A phenylalanine on a short loop between helices marks this site on an acyltransferase from Bacteroidales. The helices on either side present mostly leucine, isoleucine and more phenylalanine, with a few basic residues among them. The binder is a 63-residue minibinder that lays two helices across this surface.

Target sequence: MIVELKHYILGLIMKVPFHFVRNIFINPFLGHRGDNVELCKDVEIRIPGNIYIGNNTTINKDTLLDGRGGKIIIGNCVDIAQEVRIWTLQHDYNSTDYKAVGNDVKIEDYAWIASRCTILPGVRIGKGAVVATGAVVTKDVLDYTVVGGIPARKIGVRNRDLTYKLGNQRWFH

Starting binder: GAEERRRRIRELFDEVYERGKGAVRREAERTGNPQILEELRAFERELLPRLEELLARMAEEAR

Predicted structure:
């Protein structure tokens, strides 16, 4: 009850069109929030105390951060596009009692996760890695590697000289 | 009973709301940005009553 109610209250806040209320009200409930972070409209956060967000990072609308099974640790200068699903909890399909299994997700600095990607529990997305649109990531992604597809596989490499910053830039987003 | 459930939900809401509102007020003070408090006032005028109505319904339906 208490966790569910807190979740509902904070979830409704993430739906409001008031940029500052949405982006600031959640702060004391997060595990960590760095400077210059943008949390866009309809970002859903489950168990905010397990969510850690670094500096200059943008999380776009309709993205799910599900910390029920473990921590989601997001670094600096990370771009998480629209409708991304990041899970830390799943069920063991081979257990006789439908056992829930939790694992952390780590998304390193400069990673770019394109729209509609799914990240499964326990995955590390390496520094500067790119997850192409629509991919389902079931295993770690190496630094500066581009992956795509279902399940995601390496399809390229990325330039190591990344210097950009992201963050708060819009109203009503 | 229902009275106890309603009281506990209200206490949790007040705790969450005051904590989040406090963060908004502190950020407004730190930055000096008048839009932060303007948005908070608009939120409290326009949306907060609807949120409180929703939470009251949840208290009635929780069993």
């Amino acid at each position: 009850m208490i966790v569910e109610l807190k979740h509902y209250i904070l979830g409704l806040i993430m739906k409001v069109p008031f940029h500052f209320v949405r982006n600031i009200f959640i702060n004391p409930f997060l595990g960590h929030r760095g400077d210059n972070v943008e949390l866009c409209k309809d970002v859903e956060i489950r168990i905010p105390g397990n969510i850690y967000i670094g500096n200059n990072t943008t999380i776009n609308k309709d993205t799910l951060l599900d910390g029920r099974g473990g921590k989601i640790i997001i670094g600096n200068c990370v771009d998480i596009a629209q409708e991304v699903r990041i899970w830390t909890l799943q069920h063991d399909y081979n257990s006789t009692d439908y056992k829930a299994v939790g694992n952390d997700v780590k998304i390193e600095d400069y990673a770019w996760i394109a729209s509609r990607c799914t990240i499964l529990p326990g995955v590390r997305i390496g520094k500067g890695a790119v997850v192409a649109t629509g991919a389902v990531v079931t295993k770690d992604v190496l630094d500066y590697t581009v992956v795509g597809g279902i399940p995601a596989r390496k399809i390229g490499v990325r330039n190591r000289d990344l210097t950009y910053k992201l963050g708060n830039q819009r109203w009503f987003h | 009973g229902a009275e106890e459930r309603r009281r506990r939900i209200r206490e949790l809401f007040d705790e969450v709301y005051e904590r989040g509102k406090g963060a908004v007020r502190r950020e407004a003070e730190r930055t000096g940005n008048p839009q932060i408090l303007e948005e908070l006032r608009a939120f409290e005028r326009e949306l907060l009553p609807r949120l409180e109505e929703l939470l009251a319904r949840m208290a009635e339906e929780a069993r």

Nothing here is measured: every structure and every effect on binding is a computed prediction. Each step makes one or more substitutions in the current lead, which is at first the starting binder.

The first step pairs V24I with F43Y. Binder Val24 rests on target Ile24 and Phe25, and binder Phe43 sits among target Ile13, Val16, Phe18 and Val21. With both in place, the binder is predicted to underperform the current lead. The isoleucine adds target Val21, but the tyrosine loses Ile13 and Val21. Its hydroxyl may suit this greasy hollow poorly, though neither substitution is tested alone.

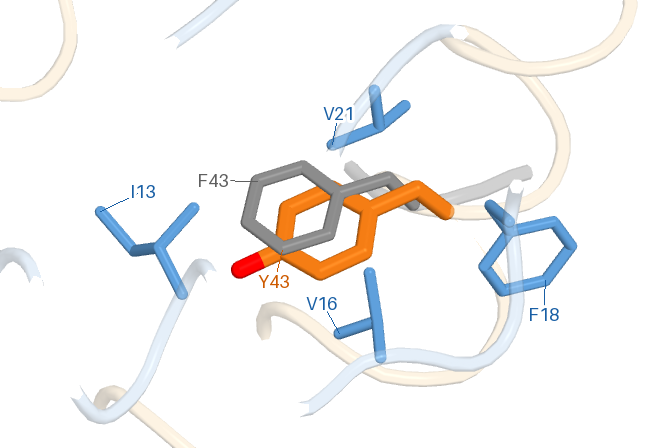
F43Y beside target Ile13, Val16, Phe18 and Val21, with the old side chain gray, the new one orange and target residues blue. Each close-up shows one of several predicted models, with close polar atoms joined by dashes; the text counts only contacts that most of the models share.

K21E reverses the charge of a first-helix lysine that only grazes target Phe25. The mutant is classed as affinity-enhancing in the prediction and becomes the current lead. The glutamate is just as peripheral, but binder Phe43, Glu46 and Leu47 pick up target Phe25, Phe18 and Ile13, respectively, while some other second-helix contacts lapse. Negative charge may suit a site bearing lysines and arginine.

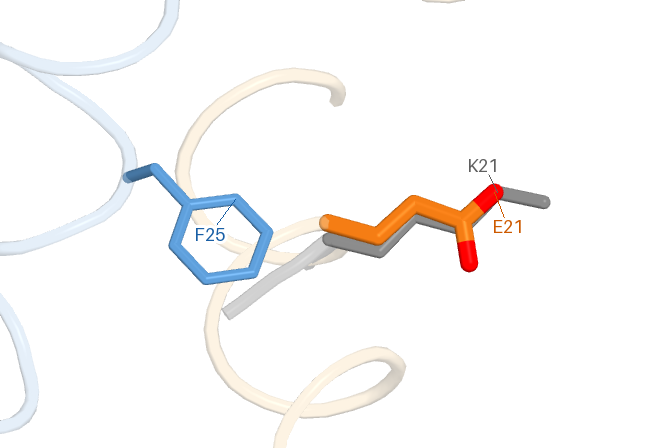
K21E near target Phe25.

A23R replaces a small first-helix residue lying against target Pro28. It seems highly unfavorable to predicted binding. The variant has no reliable docked position, perhaps because a long, charged side chain cannot fit where the helix passes so close.

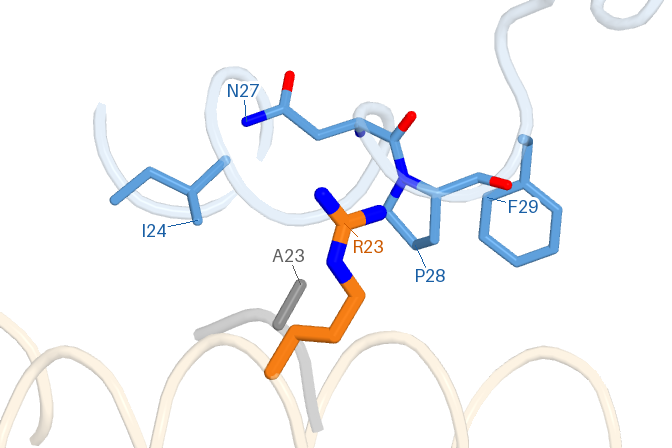
A23R laid onto the earlier design's pose, with target Ile24, Asn27, Pro28 and Phe29.

V16I adds a carbon to a first-helix valine touching target Lys6, Ile9, Leu10 and Phe29. The variant behaves in the model as a binder about equivalent to the current lead and is not kept. Isoleucine meets the same partners, so either branched side chain appears to serve.

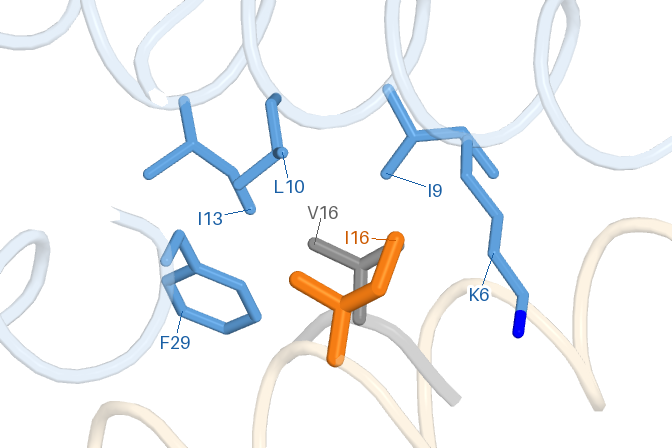
V16I with target Lys6, Ile9, Leu10, Ile13 and Phe29.

Y17F and L47H alter both helices: binder Tyr17 leans on target Phe25, and binder Leu47 on target Ile13 and Val16. Predicted recognition of the target is far poorer than in the current lead. No dependable complex emerges. A polar histidine against aliphatic side chains is a plausible cause, but the lost tyrosine hydroxyl could also matter.

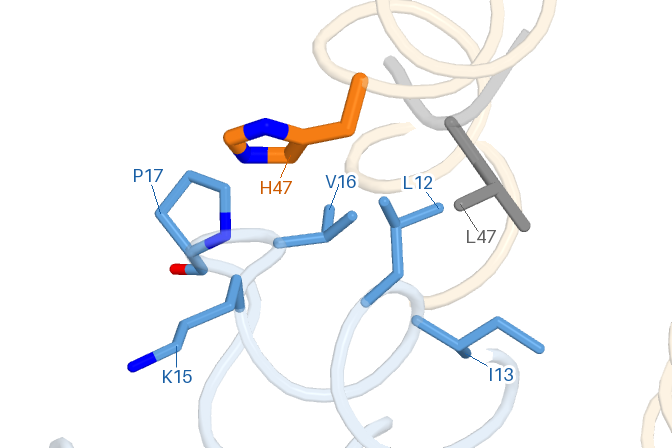
L47H laid onto the earlier design's pose, with target Leu12, Ile13, Lys15, Val16 and Pro17.

L12F and L40W enlarge two binder leucines, the first nestled against target Ile2, Leu5 and Lys6, the second just brushing Val21. With them in place, the binder is expected to fall far short of the current lead. Its placement becomes uncertain, and either ring could be crowding the interface.

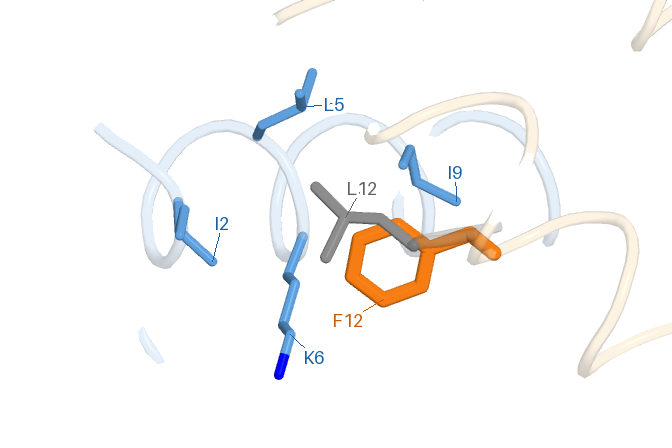
L12F laid onto the earlier design's pose, with target Ile2, Leu5, Lys6 and Ile9.

F13R exchanges a first-helix ring that covers target Ile9 and Ile13. The computed effect is strongly affinity-reducing. The model finds no convincing pose, probably because a charge replaces a hydrophobic partner for the two isoleucines.

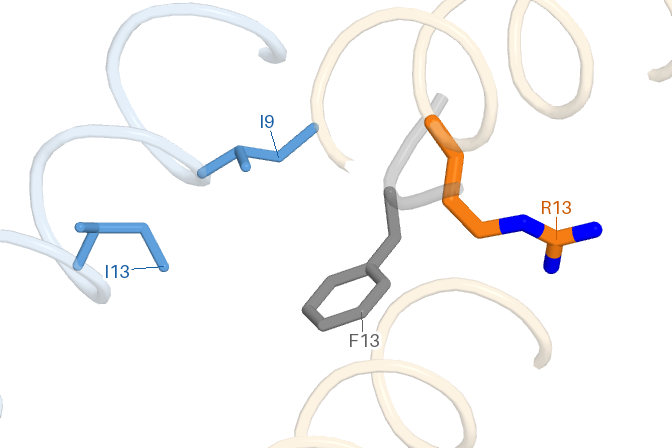
F13R with target Ile9 and Ile13.

E15R reverses the charge of a binder glutamate that forms a salt bridge with target Lys6. It appears unfavorable to modelled binding. The arginine finds no lasting partner, and neighboring binder Val16 slips off target Lys6 and Leu10. Trading attraction for likely repulsion would account for this.

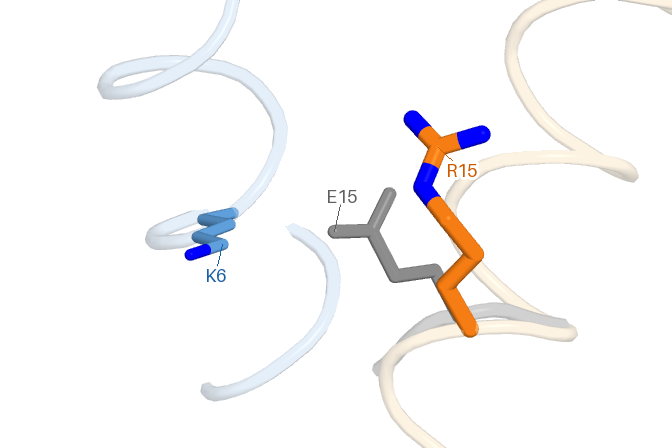
E15R with target Lys6.

F13Y, E15D and V24F come together on the first helix, where the old residues meet target Ile9 and Ile13, Lys6, and Ile24 and Phe25, respectively. The variant is predicted to be a severely compromised binder. It cannot be placed with confidence, so the added hydroxyl, shorter acid and larger side chain are all suspects.

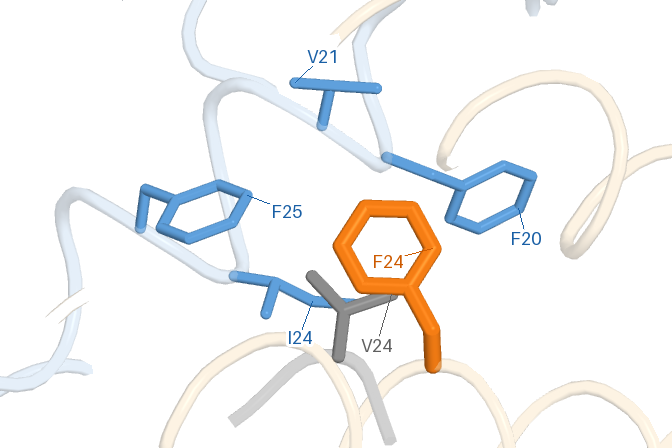
V24F with target Phe20, Val21, Ile24 and Phe25.

F43W and R57A change the second helix. Binder Phe43 now touches target Ile13, Val16, Phe18, Val21, Arg22 and Phe25, while binder Arg57 hydrogen-bonds to target Tyr8. Computed recognition is poorer than in the current lead. Tryptophan keeps all those partners except Arg22, and alanine gives up the hydrogen bond. Either loss could be responsible.

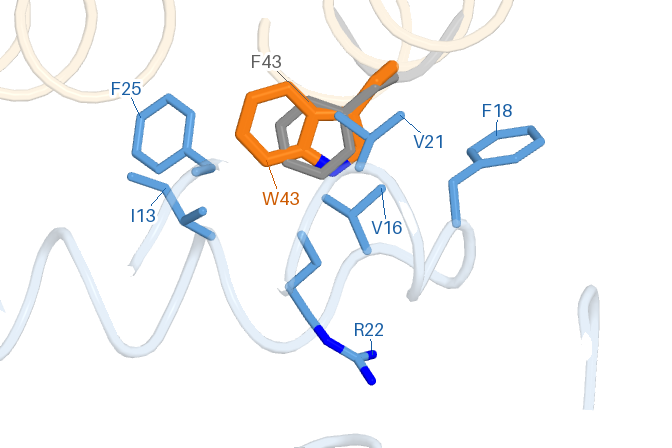
F43W with target Ile13, Val16, Phe18, Val21, Arg22 and Phe25.

V24M and A42P replace the binder valine on target Ile24 and Phe25 and the binder alanine on target Phe18. With this pair, the binder is predicted to perform far below the current lead. Methionine reaches further, to target Phe20 and Val21, and proline still meets Phe18, but binder Leu47 and Arg50 let go of target Val16. Proline may distort the second helix, though its effect is not isolated.

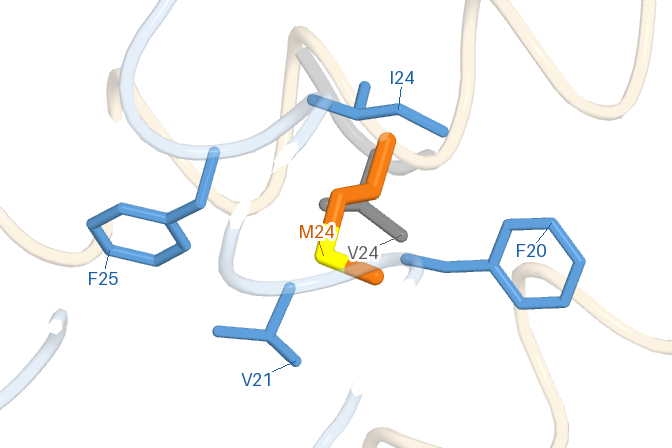
V24M with target Phe20, Val21, Ile24 and Phe25.

The next step combines I9A, A42G and L51F. Binder Ile9 skims target Leu5 and Ile9, binder Ala42 lies on target Phe18, and binder Leu51 has no consistent partner. The mutant is predicted to be affinity-enhancing, and all three substitutions pass into the current lead. Alanine settles onto target Leu5, glycine nearly releases Phe18, and the new phenylalanine reaches Leu12. Less bulk in one place and more in another may seat the helices better, but no single substitution can be credited.

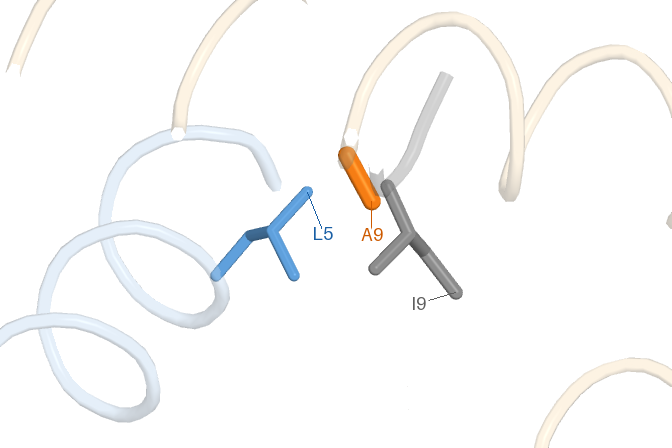
I9A with target Leu5.

G20L and L54Q alter two light contacts: binder Gly20 lies near target Phe25, Pro28 and Phe29, and binder Leu54 near target Leu12. The pair seems very unfavorable to predicted binding. No trustworthy pose remains. The glycine may leave needed room for the target's rings, and glutamine also makes a hydrophobic spot polar.

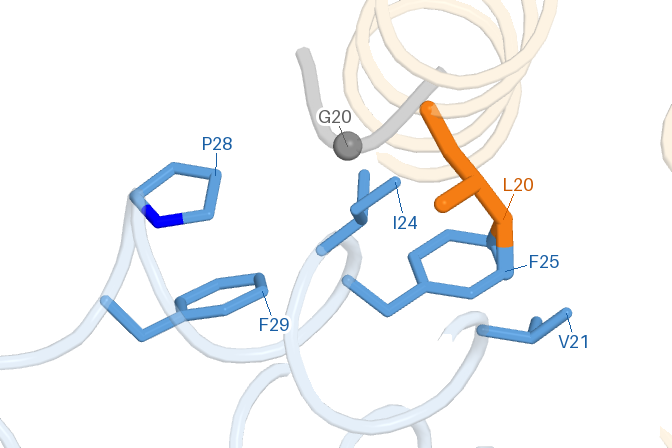
G20L with target Val21, Ile24, Phe25, Pro28 and Phe29.

V16I returns, now with E46D. Binder Val16 touches target Ile9 and Phe29, and binder Glu46 lies along the target loop at Val16, Pro17 and Phe18. The variant behaves as an improved binder in the model and becomes the current lead. Isoleucine keeps the valine's partners, aspartate drops Phe18, and binder Arg50 gains target Lys15. The earlier neutral result for V16I hints that the shorter acid helps, although the background has since changed.

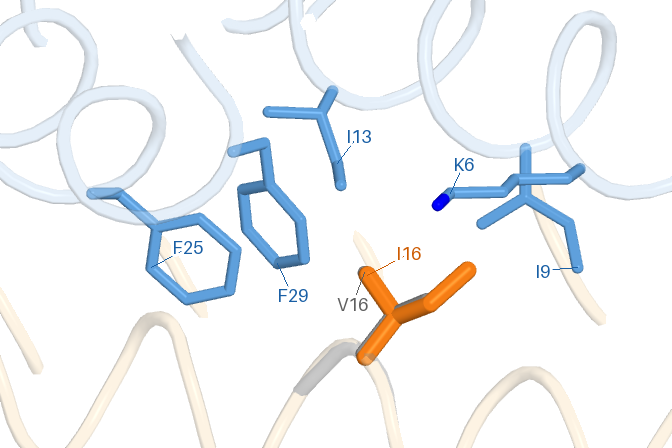
V16I with target Lys6, Ile9, Ile13, Phe25 and Phe29.

Y17F and E21F both face target Phe25, which binder Tyr17 presses on and binder Glu21 scarcely reaches. Predicted recognition is poorer than in the current lead. Both new rings meet Phe25, and binder Phe17 adds target Ile9 and Ile13, while a few other first-helix contacts shift. The added packing does not explain the decline; losing the previously favorable glutamate might.

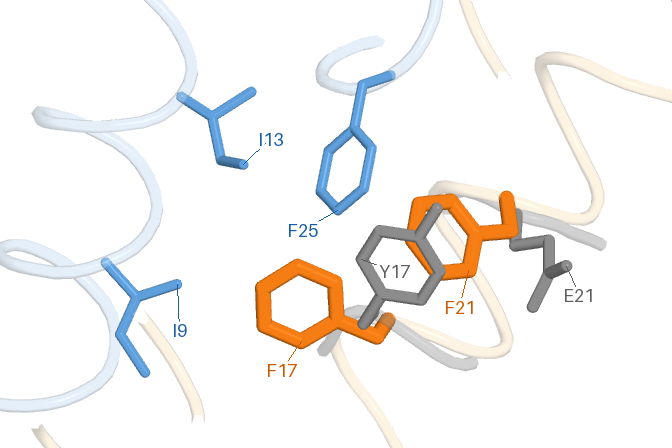
Y17F and E21F with target Ile9, Ile13 and Phe25.

E39D shortens a second-helix acid resting on target Val21. With it in place, the binder is expected to roughly match the current lead, which keeps its glutamate. Aspartate touches target Phe18 instead, apparently exchanging one hydrophobic neighbor for another at little cost.

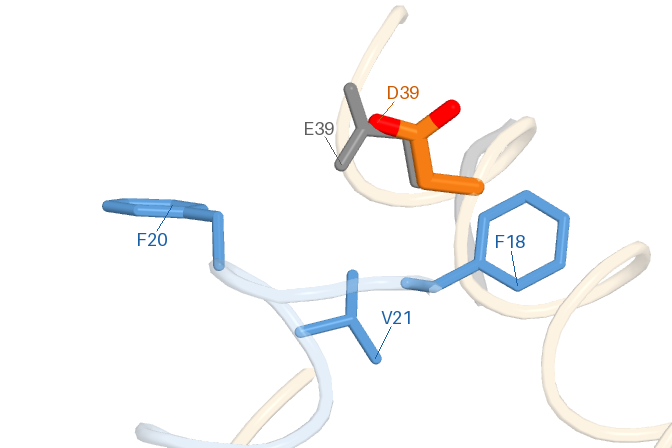
E39D with target Phe18, Phe20 and Val21.

R5Y and F13W replace binder Arg5, which lies on target Met1, and binder Phe13, which lies on target Ile9. The prediction classes this mutant as strongly affinity-reducing. Tyrosine makes no stable contact, tryptophan gains nothing beyond Ile9, and binder Arg50 leaves target Lys15. The larger ring may fit poorly, but these modest shifts do not explain so large a drop.

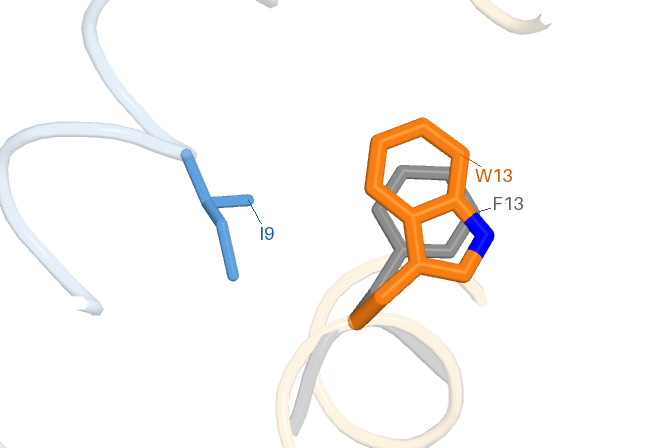
F13W with target Ile9.

L12Y and L47F put rings in place of binder Leu12, on target Leu5, Lys6 and Ile9, and binder Leu47, on target Leu12, Ile13 and Val16. Together they appear highly unfavorable to computed binding. Tyrosine adds target Ile2, while phenylalanine abandons Leu12 and Ile13 for Pro17 and Phe18. Binder Glu39 gains hydrogen bonds to the target backbone, but other second-helix contacts disappear, suggesting that the bulk displaces that helix.

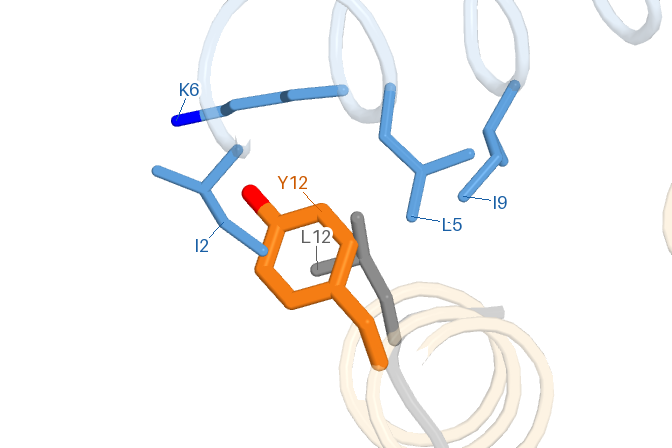
L12Y with target Ile2, Leu5, Lys6 and Ile9.

The best design overall carries I9A, V16I, K21E, A42G, E46D and L51F. It is predicted to bind far better than the starting binder, with a confidently modelled interface.

Final binder: GAEERRRRARELFDEIYERGEGAVRREAERTGNPQILEELRGFERDLLPRFEELLARMAEEAR

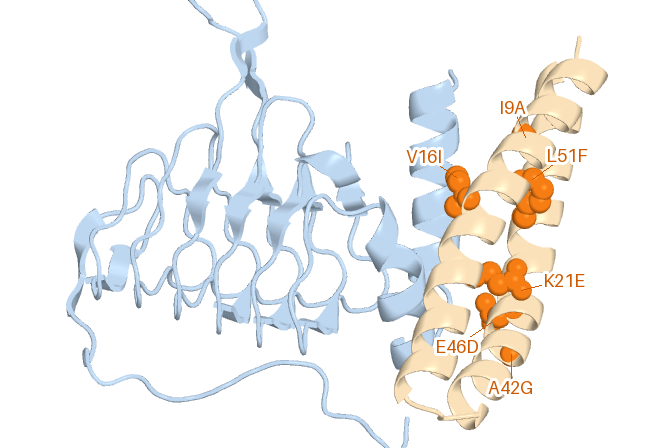
The final complex, with the target pale blue, the binder pale orange and side chains that differ from the start as orange spheres.

The predictions favor a closely fitted hydrophobic face. On the binder's first helix, Leu12, Phe13 and valine or isoleucine at 16 cover the target's Leu5, Ile9 and Phe29, while Tyr17 and Val24 meet its Phe25. Small residues at binder positions 20 and 23 appear to leave room for target Pro28, whose backbone hydrogen-bonds to binder Arg19. On the second helix, Phe43 fills the hollow beside target Phe18, and Leu47, Phe51 and Leu54 gather around target Leu12.

At the binder's edges, the predictions favor glutamate at 15 and 21, either acid at 39, and, less certainly, aspartate at 46 and an arginine at 57 to bond with target Tyr8. They argue most directly against positive charge at binder positions 13, 15, 21 and 23. Designs with larger or more polar side chains at 12, 13, 20, 24, 43 or 47, or with a proline inside the second helix, also fare worse, though mostly in combinations that leave the individual cause open.